Interviewer: The target is a DeoR/GlpR family DNA-binding transcription regulator from Aeromonas caviae: MPASSAMGDFGAREQIASSTKVRLGKAAAGLVQPGQIVFLDGGTTNVQLAQQLPHSLSATIVTHSPSIAVALAHHPHIEVELIGGRLFKHSLVAVGTMSAAAISQVRADLCFMGATGLHPQLGITTGDREEAAIKRLMAEQSGEVIMLAGCEKLGAVSPYRIMGLADLGTLITERDIGGEQRGWLDEAGVTLMEV

The starting nanobody, numbered sequentially rather than by an antibody scheme: QVQLVESGGGSVQAGGSLRLSCAASGKISRFYAVGWFRQAPGKEREGVAALRVGIRITYYADSVKGRFTVSLDNAKNTVYLQMNSLKPEDTALYYCAAARRRKSDYLDREDYPYWGQGTQVTVSA

Designer: Nothing here is measured; every structure and outcome is a computed prediction.

Interviewer: Is Y59N+R102V predicted to bind more strongly, more weakly or the same?

Designer: Far more weakly, with no reliable pose. In the binder's CDR3, R102 hydrogen-bonds to the backbone of target A166, L168, A188 and G189, which valine's side chain cannot do. That seems the likelier cause, since Y59 in CDR2 only grazes target T191.

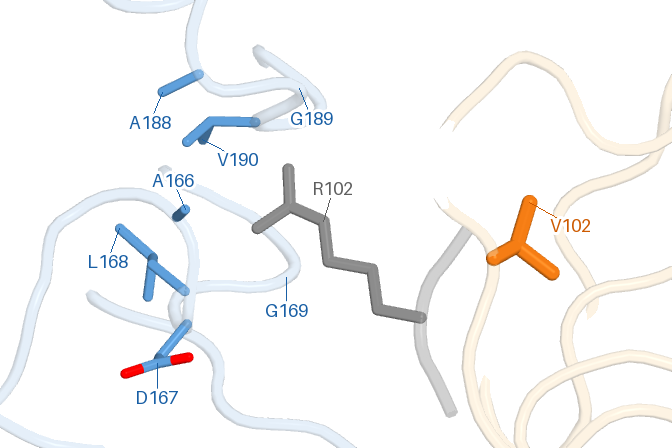
R102V overlaid on the earlier pose near target A166, L168 and G189, with the old side chain gray, the new one orange and target residues blue. Throughout, dashed lines are the polar contacts of just the one model drawn; the discussion ignores those that don't recur across predictions.

Interviewer: Can V53I+R102L out-bind the running best?

Designer: No, it is predicted to fall far short, again without a settled pose. V53 in CDR2 merely brushes target Q36. Leucine at 102 is longer than valine but equally unable to donate side-chain hydrogen bonds.

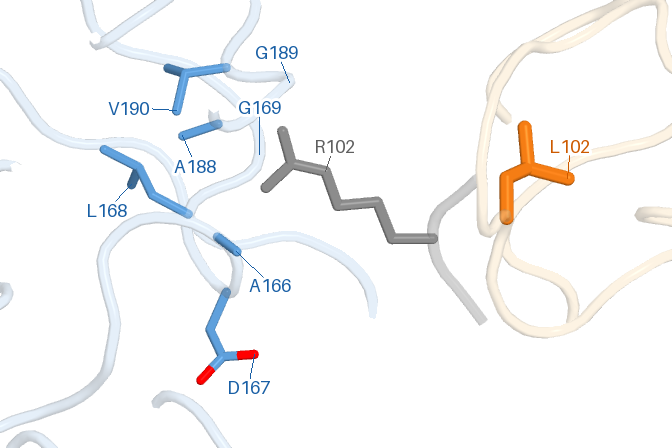
R102L overlaid on the earlier pose near target A166, L168 and G189.

Interviewer: Does S29K+R52F+G54I improve affinity?

Designer: No, predicted affinity drops steeply and the pose is uncertain. S29 in CDR1 skims target D109, and G54's backbone bonds to target Q36. R52 in CDR2 forms a salt bridge with target E144 and hydrogen bonds to G169, T170 and T191. Phenylalanine cannot replace those, making it the main suspect.

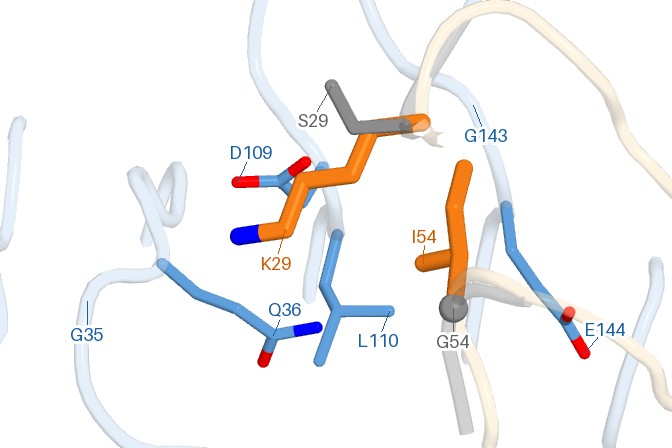
S29K and G54I overlaid on the earlier pose near target Q36, D109 and E144.

Interviewer: Would S29Q+R56Q be worth keeping?

Designer: No, modelled binding declines. Position 29 still skims target D109, and 56 in CDR2 still rests against target Q33, so the contacts don't explain it.

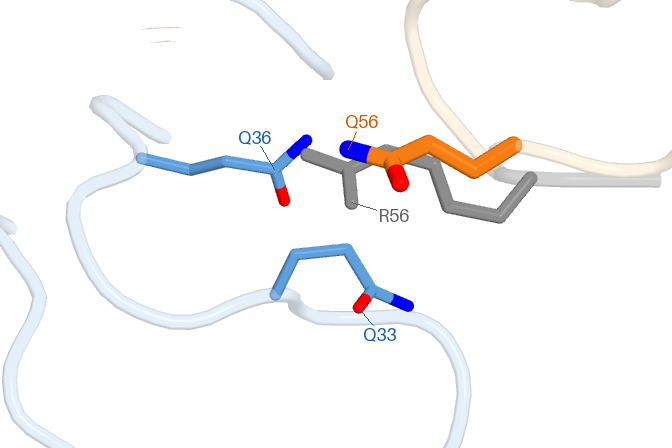
R56Q beside target Q33 and Q36.

Interviewer: Does Y32H+R102L impair binding?

Designer: Yes, severely in the prediction, leaving no dependable pose. Y32 in CDR1 lies against target G143 and E144, and histidine is smaller. But every variant so far with a hydrophobic 102 has lost its pose, so histidine may not be responsible.

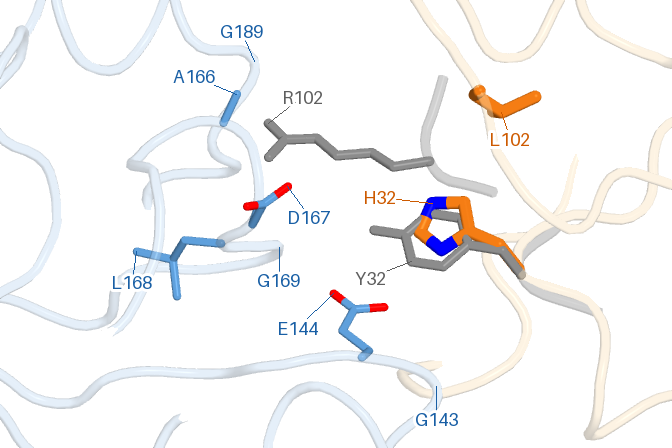
Y32H and R102L overlaid on the earlier pose near target G143, E144, A166 and G189.

Interviewer: How does R102K+S104A+D105R affect the favourability of binding?

Designer: It is predicted to rise, making this the running best. Lysine keeps arginine's backbone partners and now lies against target L168, G169 and G189. Its ammonium group suits backbone carbonyls. The other CDR3 swaps make no lasting contact, though the credit can't be divided.

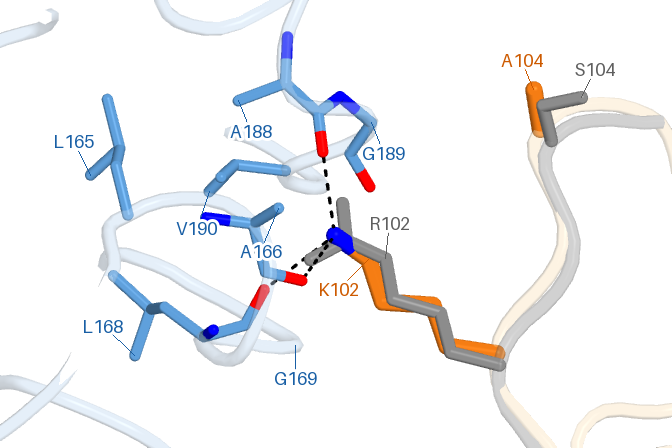
R102K and S104A near target A166, L168, G169 and G189.

Interviewer: Stronger, weaker or unchanged with S29T+G54L?

Designer: Predicted stronger, and both carry forward. T29 loses the faint contact with target D109. L54 keeps the backbone bond to target Q36 and adds packing against D109, G143 and E144, plausibly filling space glycine left empty. Binder I55 also gains target L110, and I57 gains T191 and M193.

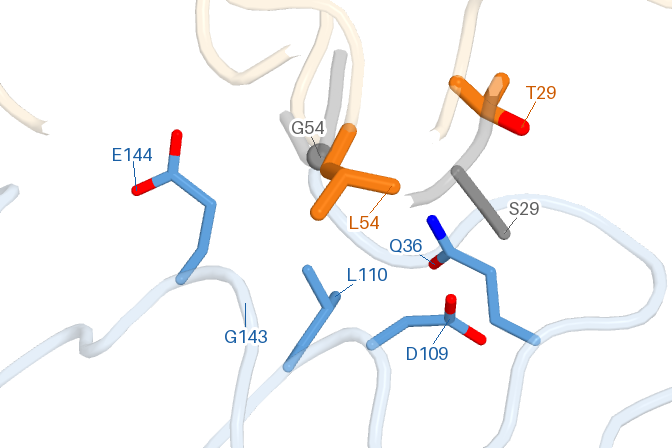
G54L and S29T near target Q36, D109, G143 and E144.

Interviewer: Can Y32A+L54N beat the running best?

Designer: No, it is predicted to fall well short. Y32 hydrogen-bonds to and packs against target E144, which alanine hardly reaches. N54 keeps target Q36 and D109 but loses G143 and E144. Together they probably leave that patch uncovered, and binder I55 and I57 lose packing too.

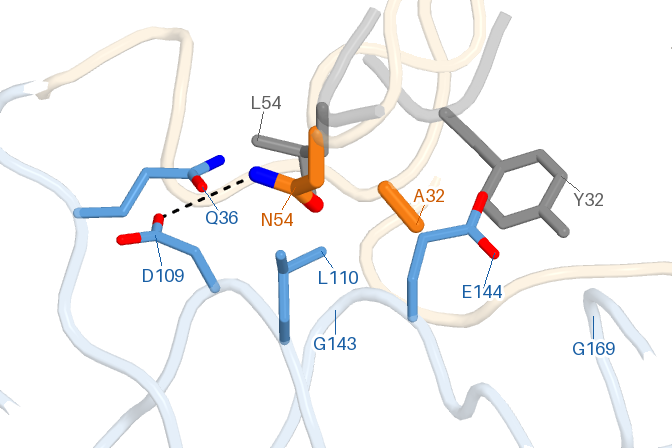
Y32A and L54N near target D109, G143 and E144.

Interviewer: Does L54N+I57G raise affinity?

Designer: No, computed affinity drops. N54 loses target G143, and glycine at 57 in CDR2 has no side chain to cover target T191 and M193. Binder I55 also leaves target L31 and L110, suggesting a loss of hydrophobic packing along the loop.

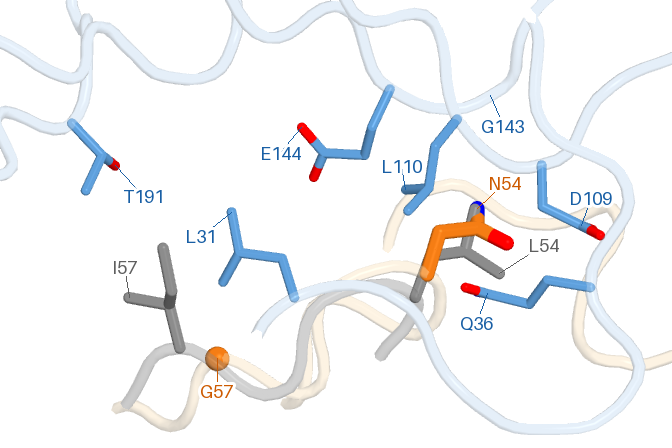
L54N and I57G near target L31, G143 and T191.

Interviewer: Is T29S+I57E+A104K worth adopting?

Designer: No, predicted binding declines. A104 only grazes target G189, whereas K104 packs there and gains a salt bridge and hydrogen bond with target E187. However, E57 abandons target T191 and M193, binder I55 loses packing, and 29 stays out of contact. A charge at 57 may cost more than the new bridge returns.

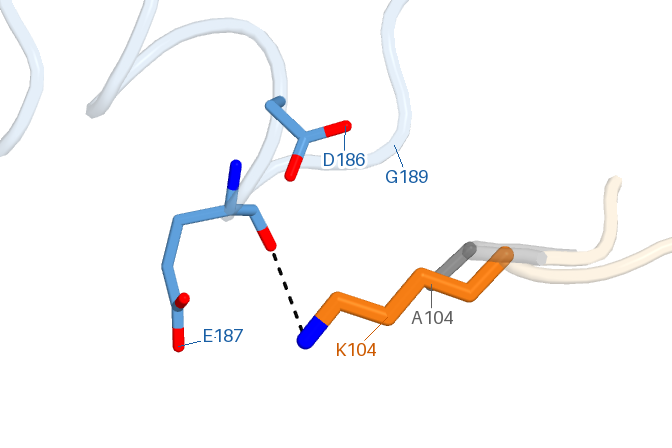
A104K beside target D186, E187 and G189.

Interviewer: Does I57L+K103I harm binding?

Designer: No, it improves in the model and becomes the running best. The contacts don't show why: L57 only brushes target T191, where isoleucine packed against T191 and M193, and 103 in CDR3 grazes target G189 as before.

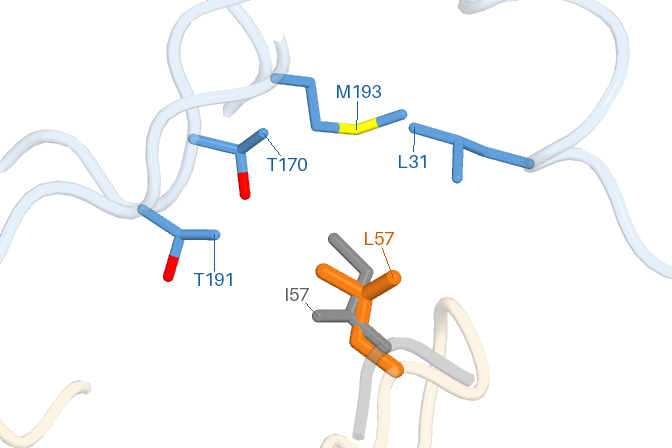
I57L near target L31, T170, T191 and M193.

Interviewer: What does L54F+R56F do to the favourability of binding?

Designer: It goes down in the prediction. F54 keeps leucine's partners and F56 still meets target Q33, but binder Y59 loses a hydrogen bond it has formed with target T191. The bulky rings may nudge CDR2 out of place.

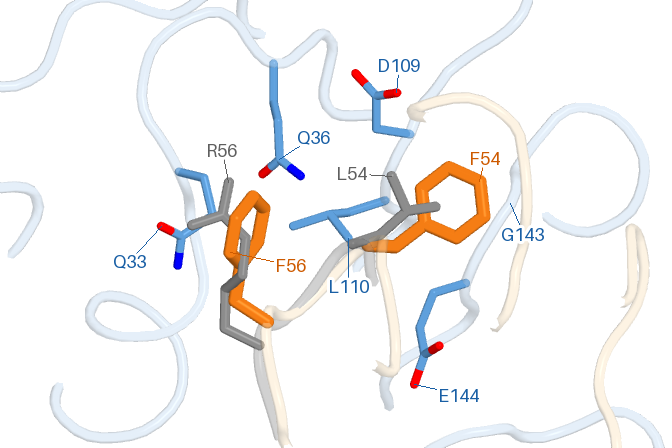
L54F and R56F near target Q33, Q36, D109 and E144.

Interviewer: Where does L57S+K102R fall: stronger, weaker or unchanged?

Designer: Far weaker by prediction, with no trustworthy pose. K102 bonds to the backbone of target A166, A188 and G189, and L57 brushes target T191. Arginine supported a pose in the starting design, so the small, polar serine, or the combination, may be responsible.

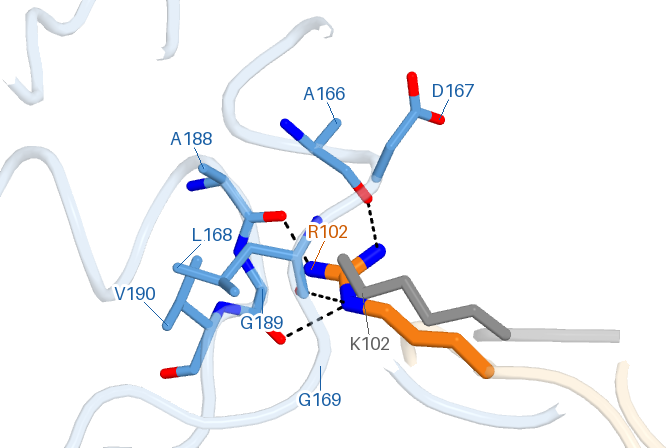
K102R near target A166, L168 and G189.

Interviewer: Can K102R+R105K outdo the running best?

Designer: No, it is predicted to fall short. R102 bonds to target A166 and L168 but misses A188 and G189, and K105 loses a bond that R105 now makes to the backbone of target D186. Both swaps preserve charge, so shape and reach probably matter here.

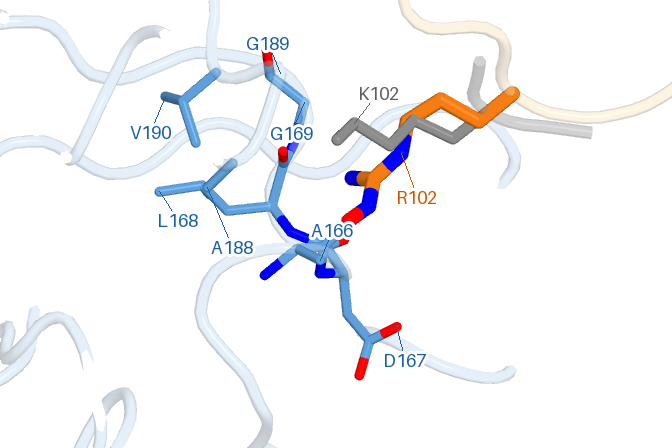
K102R beside target A166, L168, A188 and G189.

Interviewer: Does L54G+R100K improve affinity?

Designer: No, expected affinity drops. Position 100 in CDR3 has no lasting contact either way. G54 keeps the backbone bond to target Q36 but gives up D109, G143 and E144, and binder Y59 loses its bond to target T191. That supports a role for leucine's packing.

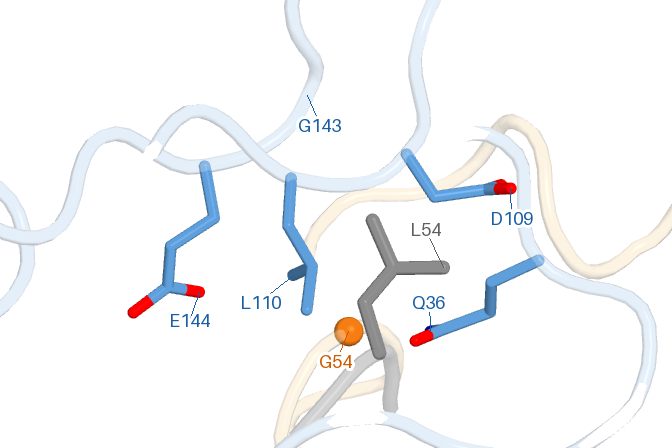
L54G near target Q36, D109, G143 and E144.

Interviewer: Would R52K+I55S be worth keeping?

Designer: Yes, predicted binding improves, giving a new running best. K52 preserves arginine's salt bridge and hydrogen bonds and adds packing on target T191. S55 trades packing against target L31, L110 and E144 for backbone and side-chain hydrogen bonds to E144. Binder L57 now reaches target L31, T170 and M193, perhaps using room the smaller serine frees.

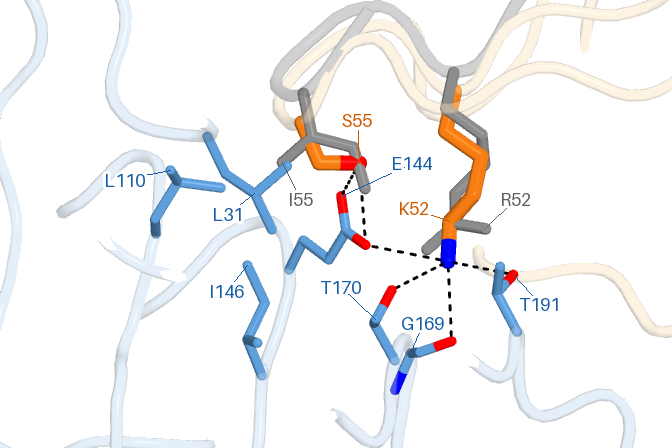
R52K and I55S near target L31, E144, T170 and T191.

Interviewer: Does L54V+L57I+Y59F impair binding?

Designer: Yes, the model has it weakening. V54 gains target L110 but loses G143 and E144, while I57 keeps leucine's partners. F59 still packs against target T191 but lacks the hydroxyl to bond with it. Either loss could contribute.

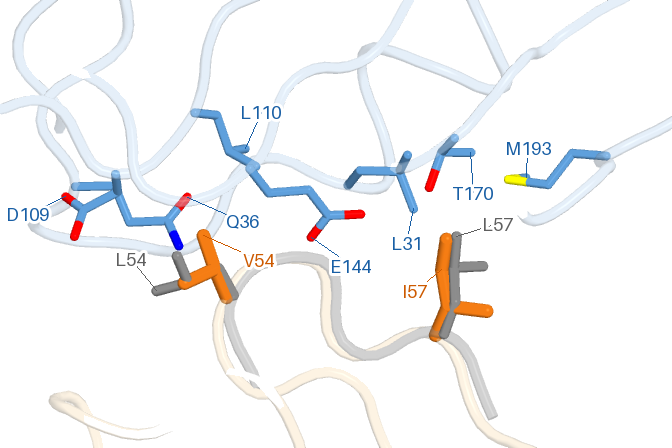
L54V and L57I near target L31, D109, L110 and M193.

Interviewer: Which design is best overall?

Designer: The one carrying S29T+R52K+G54L+I55S+I57L+R102K+K103I+S104A+D105R, predicted to bind far better than the start, with a confidently modelled interface: QVQLVESGGGSVQAGGSLRLSCAASGKITRFYAVGWFRQAPGKEREGVAALKVLSRLTYYADSVKGRFTVSLDNAKNTVYLQMNSLKPEDTALYYCAAARRKIARYLDREDYPYWGQGTQVTVSA

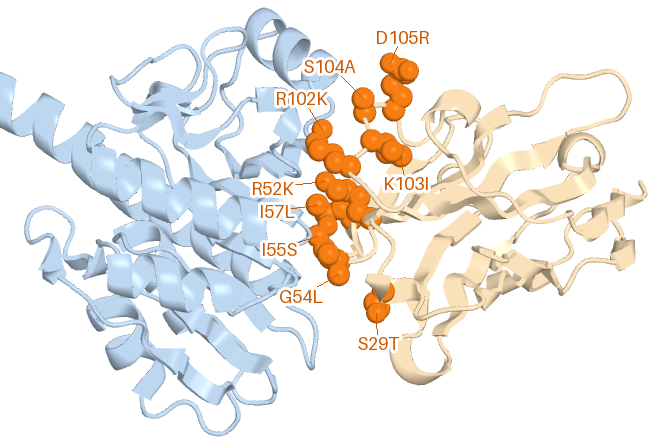
The final complex, target pale blue and binder pale orange, with side chains that differ from the start as orange spheres.

Interviewer: What does this target want from a binder?

Designer: The predictions favor positively charged hydrogen-bond donors at binder 52 and 102, with lysine at both in the best design. K52 pairs with target E144 and bonds to G169, T170 and T191, while K102 meets the backbone of A166, A188 and G189.

Around target E144, they favor tyrosine at 32, leucine at 54 and a small donor, serine, at 55. Leucine at 57 covers target L31 and M193, tyrosine at 59 bonds to T191, and arginine at 56 rests against Q33.

They disfavor hydrophobic residues at 52 or 102, small or charged ones at 57, shrinking 32, and replacing L54 with something smaller, polar or aromatic. Because the swaps come in groups, these preferences are all inferences.